User: A methionine on a helix of a TonB family protein from Saprospiraceae faces this nanobody. How does the binder sit around it?

Target: MKQIFALFFLISSLGLSQVHAQEGEEPRFPGCEDALDYDCADMKMLQFLFSNLKHPQAAKDANVQGTVVASFTVKADGSISAPSVKEGLGHGCDEEVIRLINLMPKWIPGTDPEGNPIDMEWEIDVKFKN

Starting nanobody: QVQLVETGGGLVQPGGSLRLSCTASGFTFYRSIMNWVRQAPGKGLEWLSSISLNSRSTLYADSVKGRFTISRDNAKNTLYLQMNSLQPDDTAVYFCAKQNRTFGHLTMDYWGQGTQVTVSS

Co-folded model of the target and the binder:
Amino acid sequence: MKQIFALFFLISSLGLSQVHAQEGEEPRFPGCEDALDYDCADMKMLQFLFSNLKHPQAAKDANVQGTVVASFTVKADGSISAPSVKEGLGHGCDEEVIRLINLMPKWIPGTDPEGNPIDMEWEIDVKFKN
Amino acid sequence: QVQLVETGGGLVQPGGSLRLSCTASGFTFYRSIMNWVRQAPGKGLEWLSSISLNSRSTLYADSVKGRFTISRDNAKNTLYLQMNSLQPDDTAVYFCAKQNRTFGHLTMDYWGQGTQVTVSS
Repeated sequence: MKQIFALFFLISSLGLSQVHAQEGEEPRFPGCEDALDYDCADMKMLQFLFSNLKHPQAAKDANVQGTVVASFTVKADGSISAPSVKEGLGHGCDEEVIRLINLMPKWIPGTDPEGNPIDMEWEIDVKFKN
Repeated sequence: QVQLVETGGGLVQPGGSLRLSCTASGFTFYRSIMNWVRQAPGKGLEWLSSISLNSRSTLYADSVKGRFTISRDNAKNTLYLQMNSLQPDDTAVYFCAKQNRTFGHLTMDYWGQGTQVTVSS
């Protein structure tokens, strides 16, 4: 009888000690000294987009303004693939956003909870204002 | 409702200084990355500067680095831009903008109406 109670307590302790799942990391734009500084990564990405944005003349001529929403995959090796416009403006704006995505450097990839790199989907908004 | 209101624009001579303010309401200001962006006449949007939630990280465009200083007062829900050594090509409408990260999506979703800065002799 005493040995059965001791075994029951050991099973309960082992079960409790194994509950510690954590989420993995998201992809991060490169260039920050601390690779886990998400604020820095997001600010660097914004800087990149604006520094390279070319406002299409066709959009200026047509007085087209608004926001292009586009997606892409940050692959496990950090490469950027599969750019796609989800909400477009036309007049060259959609193509410009695709160009910007294709111009990106490699990112720091996202990870699973064990720290293994994985492919992850990402979305950005790019504003065009006349 | 999210609101961003820029103030402090005006007419200034070359070499002069201005301090812009952006008062925020309708969101948790201290949890948002904040930005200054400008638009010169006939030009597209130009990003100028970003500041992190706790002011520990700041970034500047090369065009303004060393002349402009971004800061924030989270107790007053206010973003600032100190602009020194202003030149005629700094003439623009200046906007503050709120930046968000939602899982898998980064957006700059709310903008003020802007304040005019004119640098002229």

Model: Binder Ile33, Ser50 and Leu59 surround that residue, target Met43. The binder's framework covers target Phe50, while CDR3 pairs backbone to backbone with a target strand at Glu123. Numbering is sequential along each chain, not an antibody scheme. Every structure and outcome here is predicted, and none is measured.

User: What does S50F+S52F do to the interaction?

Model: It is predicted to loosen it greatly. These CDR2 serines lie against target Met43 and Asp39, respectively. Two rings may crowd the helix, but the variant has no reliable pose to show it. The start remains the baseline, the best design so far.

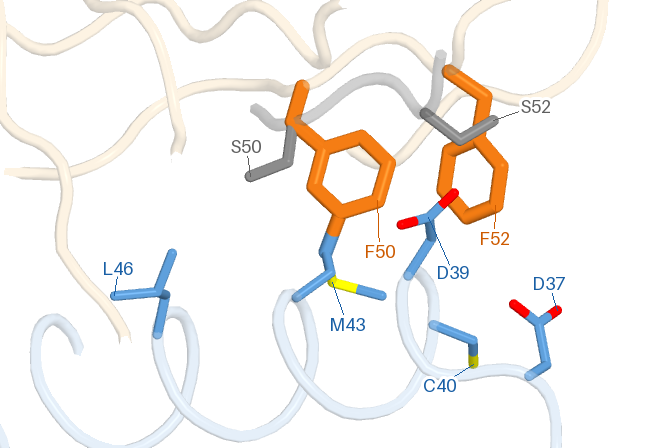
S50F and S52F near target Asp39 and Met43, with old side chains gray, new ones orange and target residues blue. Each close-up shows one of several predicted models, with close polar atoms joined by dashes; a bond that most other predictions lack is treated as absent in the text.

User: In what direction, if any, would S52Y+Q99N+T107R move binding?

Model: Sharply downward, by prediction. In the baseline, binder Ser52 touches target Asp39, while CDR3 Gln99 and Thr107 hydrogen-bond to the target's Asp42 backbone and Asp125. The variant cannot be placed with confidence, so the cause stays open.

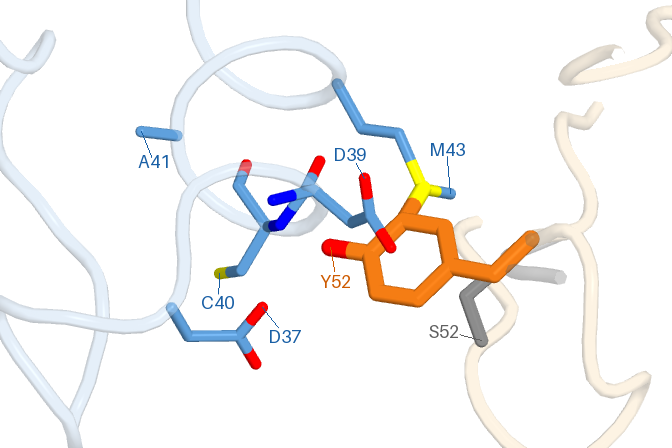
S52Y beside target Asp37, Asp39 and Met43.

User: In the model, does S50F+I51L+G104D tighten or loosen the complex?

Model: It loosens the modelled complex severely, leaving no trustworthy pose. Binder Ile51 only grazes target Met43, and binder Gly104 pairs with the target's Glu123 backbone. Bulk at position 50 or a new acid near target glutamates could be responsible.

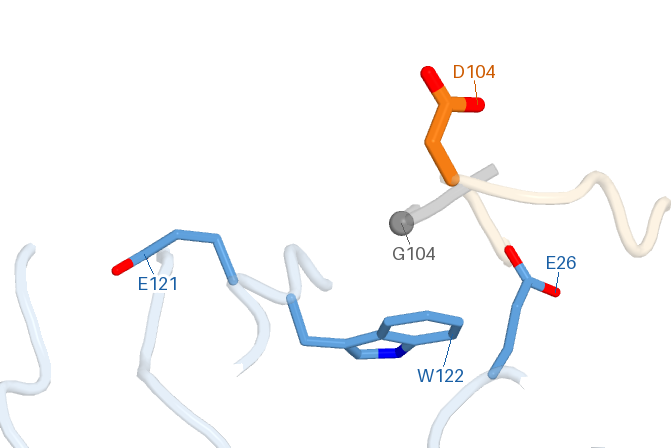
G104D laid onto the baseline's pose, near target Glu26, Glu121 and Trp122.

User: Does S50K+S57D damage binding?

Model: It does; predicted binding suffers badly. Binder Ser50 rests on target Met43, and binder Ser57 brushes target Asp37. Lysine may be too long and aspartate may be repelled, though no dependable pose confirms either.

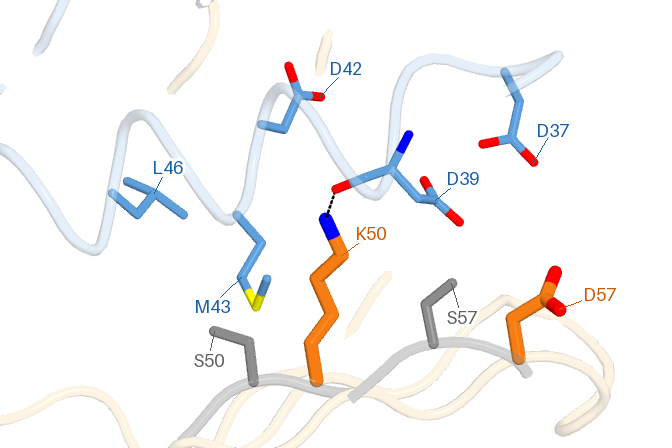
S50K and S57D with target Asp37, Met43 and Leu46.

User: Is Q99T likely to gain or lose affinity?

Model: It is predicted to gain a great deal, and becomes the baseline. Binder Gln99 gives up its hydrogen bond to the target's Asp42 backbone, and threonine scarcely reaches target Leu46. However, binder Arg101 now packs against target Asp42, and binder Leu106 against target Leu46. The shorter side chain probably lets CDR3 settle onto the helix.

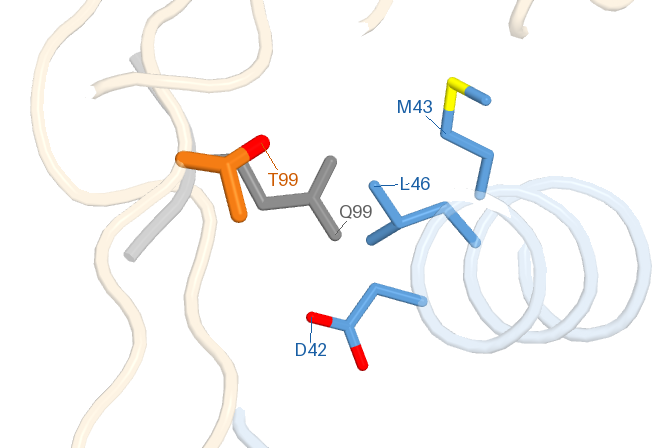
Q99T facing target Asp42, Met43 and Leu46.

User: What does F103R+T107A do to the interaction?

Model: It tightens the predicted interaction, and both mutations carry forward. Binder Arg103 keeps phenylalanine's contact with target Glu26 and adds a salt bridge to target Glu23. Binder Ala107 still touches target Asp125, without threonine's hydrogen bond. A positive charge plausibly suits the acidic loop, though this step doesn't separate the two.

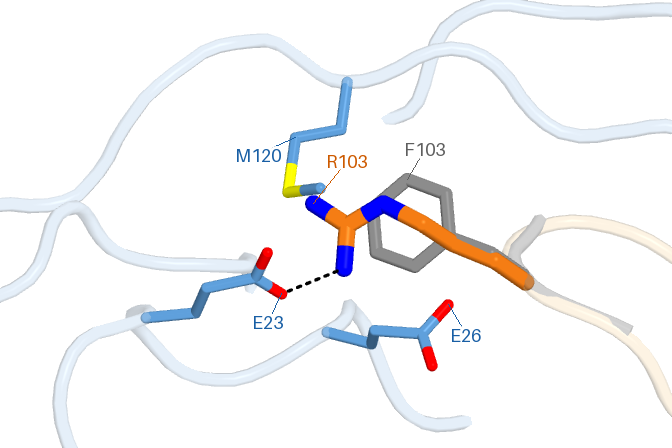
F103R among target Glu23, Glu26 and Met120.

User: Which way would I33A+G104S+L106T move binding?

Model: Downward in the model, so the baseline stays. In CDR1, Ala33 loses isoleucine's contacts with target Asp39 and Met43. Binder Ser104 reaches target Trp122, and binder Thr106 hydrogen-bonds to target Asp42 and Trp122 but leaves Leu46. The new bonds may not repay the lost nonpolar packing.

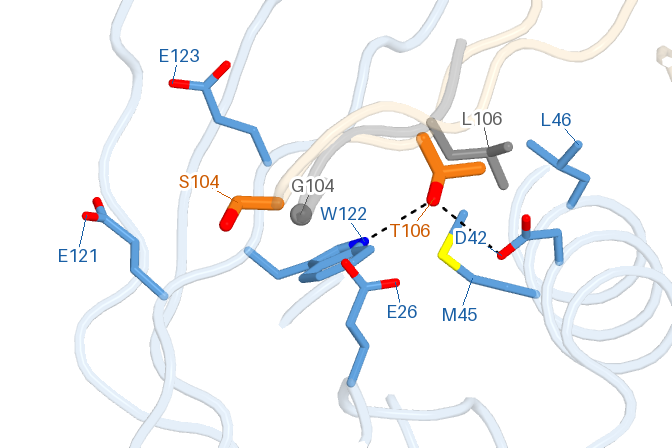
L106T and G104S near target Asp42, Leu46 and Trp122.

User: Does S50M+M108W tighten or loosen the modelled complex?

Model: It loosens the modelled complex greatly. Binder Met50 extends beyond target Met43 to Leu46 and Phe50, while binder Trp108 keeps target Phe50 but loses Leu46. Binder contacts with target Lys44 and Lys127 also thin out, suggesting that the added bulk displaces the nanobody.

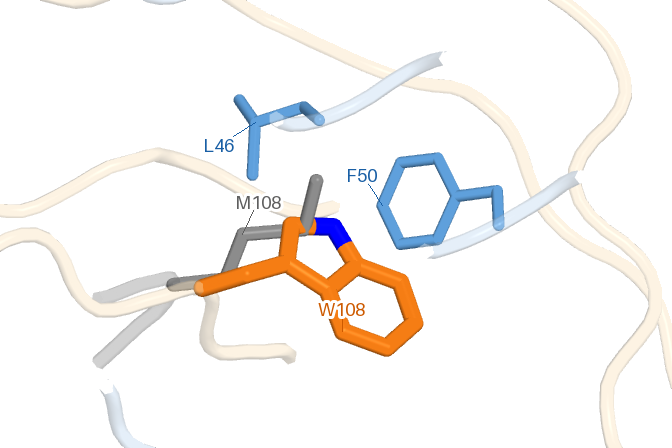
M108W beside target Leu46 and Phe50.

User: Assess whether L59D damages binding.

Model: It does; computed binding suffers. Leu59 in CDR2 lies across target Met43, Lys44 and Gln47. Aspartate exchanges all that for a salt bridge to Lys44, and binder Tyr60 loses its backbone hydrogen bond to target Gln47. Covering the helix seems to matter more here than pairing charges.

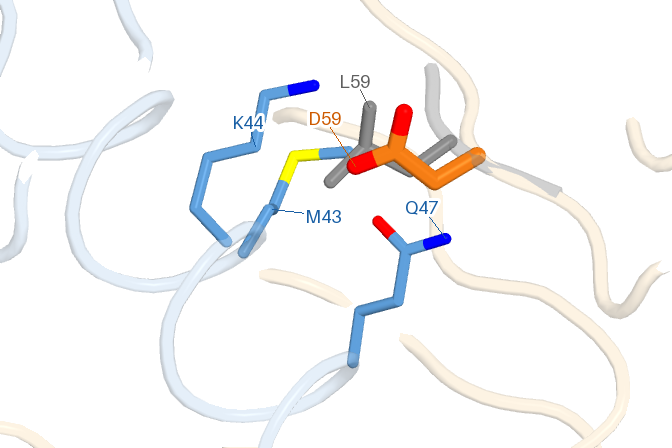
L59D against target Met43, Lys44 and Gln47.

User: Would S32H+L53A+R101H gain or lose affinity?

Model: It is expected to gain, and becomes the baseline. Binder Ala53 replaces leucine's packing on target Asp39 with a backbone hydrogen bond. Binder His101 turns arginine's salt bridges to target Glu26 and Asp42 into hydrogen bonds, staying against Trp122. Binder Leu106 adds backbone pairing with target Asp125, while position 32 makes no lasting contact either way. A closer fit may explain the gain, but no single mutation can be credited.

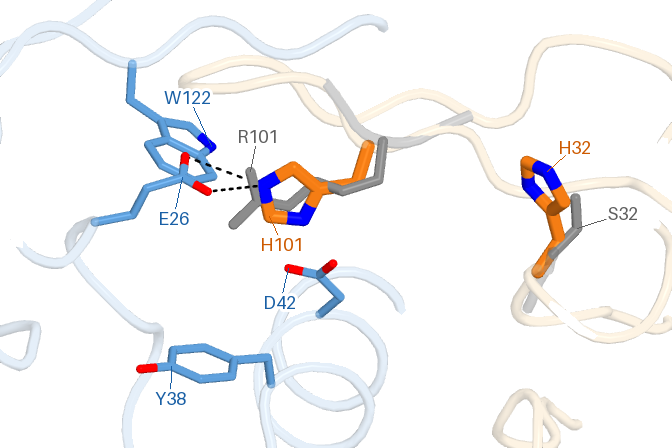
R101H and S32H, shown with target Glu26, Asp42 and Trp122.

User: How does S52Y+T58F+H105R affect the interaction?

Model: It loosens it, by prediction. Binder Tyr52 adds contact with target Cys40, position 58 stays peripheral, and binder Arg105 forms salt bridges where histidine hydrogen-bonds to target Glu123 and Asp125. Yet binder Ala53 and Tyr60 lose their backbone hydrogen bonds to the helix, perhaps because tyrosine pushes CDR2 away.

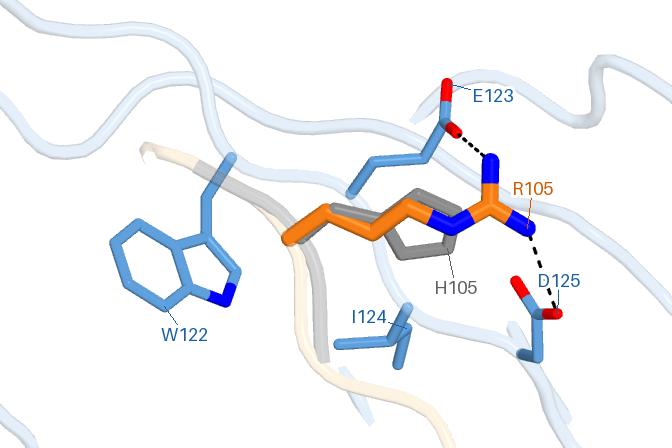
H105R over target Glu123 and Asp125.

User: In what direction, if any, would S55G+S57T move binding?

Model: None; predicted binding stays about level, and the baseline is kept. Binder position 55 has no stable contact before or after. Binder Thr57 trades serine's hydrogen bond to target Asp37 for packing on Met43, possibly an even exchange.

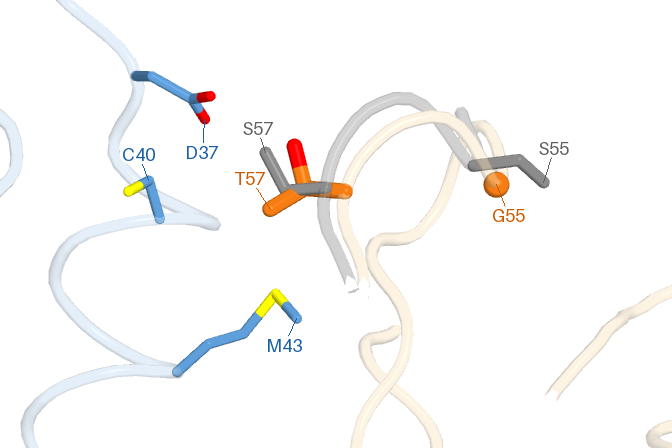
S57T and S55G with target Asp37, Cys40 and Met43.

User: Does G104M+H105N+A107Y tighten or loosen the complex?

Model: Neither; the modelled complex is about as tight, so nothing carries forward. Binder Met104 spreads over target residues including Pro27, Met120 and Trp122, keeping glycine's backbone bonds. Binder Asn105 loses histidine's hydrogen bonds to target Glu123 and Asp125, while binder Tyr107 adds one to Glu123. Gains and losses may cancel.

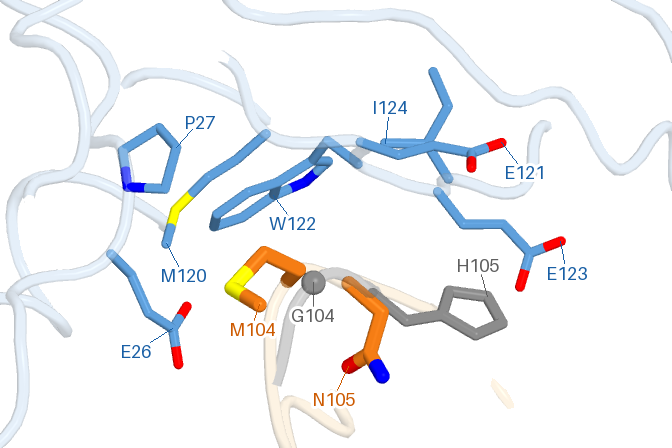
G104M and H105N near target Pro27, Met120, Trp122 and Glu123.

User: Does I33F+S52R+L106H damage binding?

Model: It does, heavily, in the prediction. Binder Phe33 touches more of the helix and binder Arg52 bridges to target Asp37, but Arg52 leaves target Met43, and the backbone bonds from binder Ala53 and Tyr60 disappear. Binder His106 retains leucine's contacts. Crowding, or a polar ring against target Met45 and Leu46, could explain the drop.

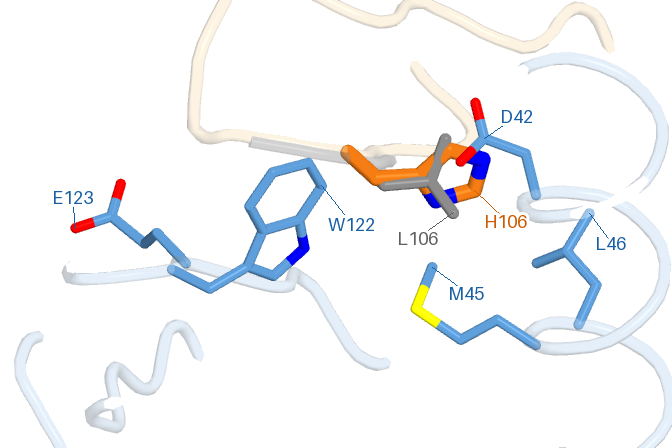
L106H among target Asp42, Met45, Leu46 and Trp122.

User: Is M108V likely to gain or lose affinity?

Model: Likely neither; predicted affinity holds, and the baseline keeps methionine. Binder Val108 still meets target Leu46 but falls short of Phe50. In the framework, Gln39 gains a hydrogen bond to target Lys129 as Tyr60 loses its bond to target Gln47. A smaller nonpolar residue appears tolerable.

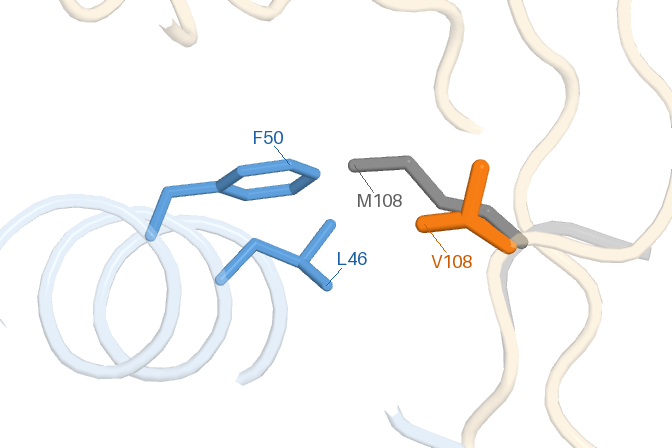
M108V next to target Leu46 and Phe50.

User: What does R103N+L106N do to the interaction?

Model: It loosens the computed interaction. Binder Asn103 loses arginine's salt bridge to target Glu23 and its bond to the target's Gly24 backbone. Binder Asn106 hydrogen-bonds to target Asp42 and Trp122 but gives up Leu46, as threonine does. Either loss could account for this step.

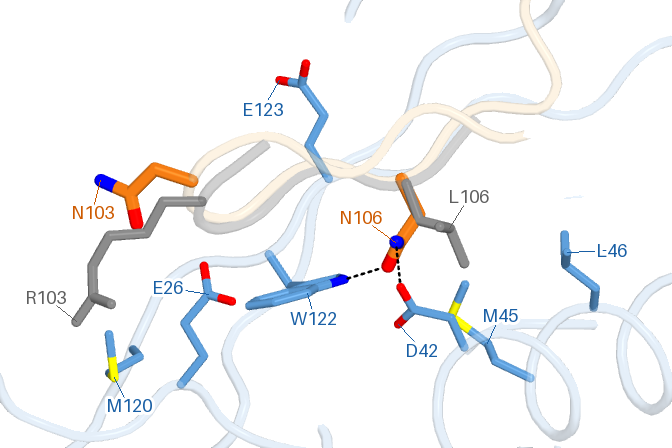
L106N and R103N with target Glu26, Asp42, Leu46 and Trp122.

User: Which way would I33V+S57T+H101R move binding?

Model: Neither way appreciably in the model, so the baseline stands. Binder Val33 keeps isoleucine's contacts with target Asp39 and Met43, and binder Thr57 shifts from target Asp37 to Cys40 and Met43. Binder Arg101 restores the salt bridges to target Glu26 and Asp42. This suggests that histidine is not essential there.

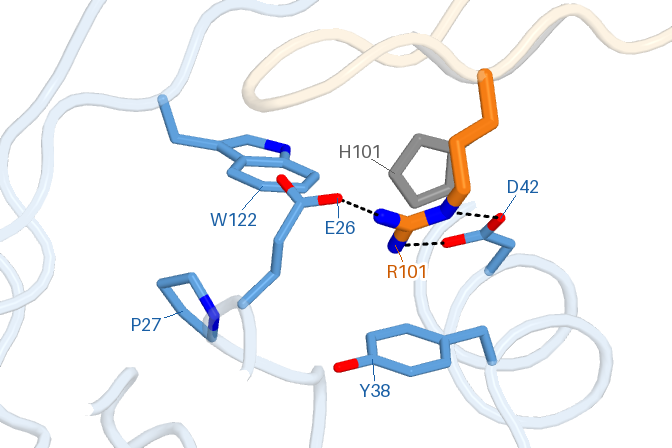
H101R near target Glu26, Tyr38, Asp42 and Trp122.

User: In the model, does G104K+L106Y tighten or loosen the complex?

Model: It loosens the modelled complex. Binder Lys104 keeps glycine's backbone bonds and adds a salt bridge to target Glu23, while binder Tyr106 retains leucine's contacts with target Asp42, Met45 and Leu46. The contacts don't explain the decline.

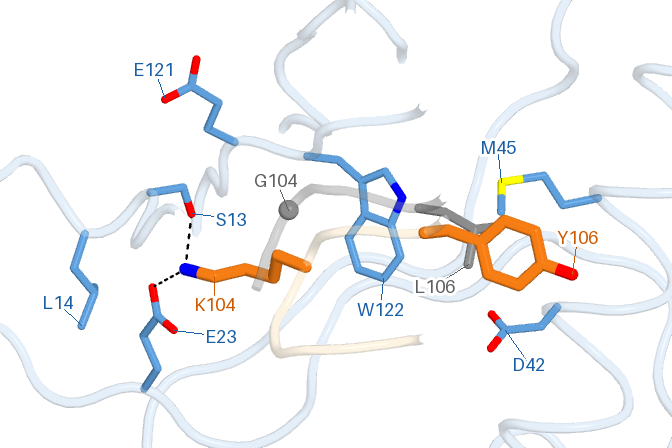
L106Y and G104K with target Glu23, Asp42, Met45 and Trp122.

User: Which design ranks best overall?

Model: The one carrying S32H+L53A+Q99T+R101H+F103R+T107A, which is predicted to bind far better than the start, with a confidently modelled interface.

Its sequence: QVQLVETGGGLVQPGGSLRLSCTASGFTFYRHIMNWVRQAPGKGLEWLSSISANSRSTLYADSVKGRFTISRDNAKNTLYLQMNSLQPDDTAVYFCAKTNHTRGHLAMDYWGQGTQVTVSS

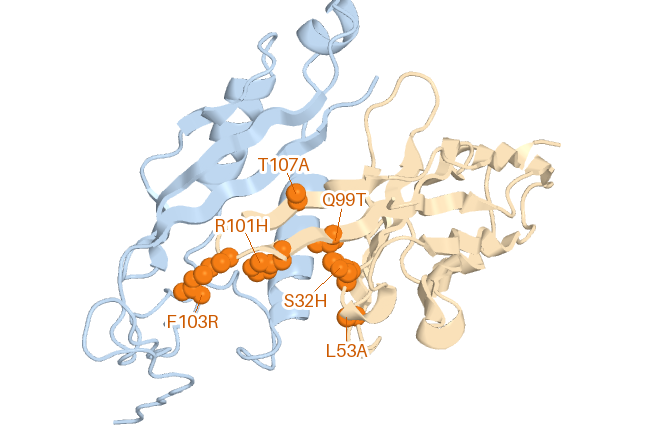
The whole complex, with the target pale blue, the binder pale orange and side chains that differ from the start as orange spheres.

User: What does this target want from a binder?

Model: The predictions favor a CDR3 that pairs its backbone with target Glu123 and Asp125 through binder positions 104 and 106, with nonpolar side chains facing the helix. That means leucine at 106, and methionine or valine at 108. Threonine over glutamine at binder position 99 is the clearest single preference.

Toward the target's acidic residues, they favor binder Arg103 near target Glu23, and histidine or arginine at 101 between target Glu26 and Asp42. Around target Met43, they favor binder Leu59, isoleucine or valine at 33, and small residues at 50 and 52. Framework Trp47 covers target Phe50, while framework Leu45, Phe95 and Trp111 meet target Lys127 or Lys129.

They argue against aspartate at binder position 59, larger residues at 50 or 52, and polar or aromatic replacements for Leu106, although only the first is tested alone. On this target, an extra salt bridge or hydrogen bond is no guarantee of better predicted binding, especially when the fit against the helix suffers.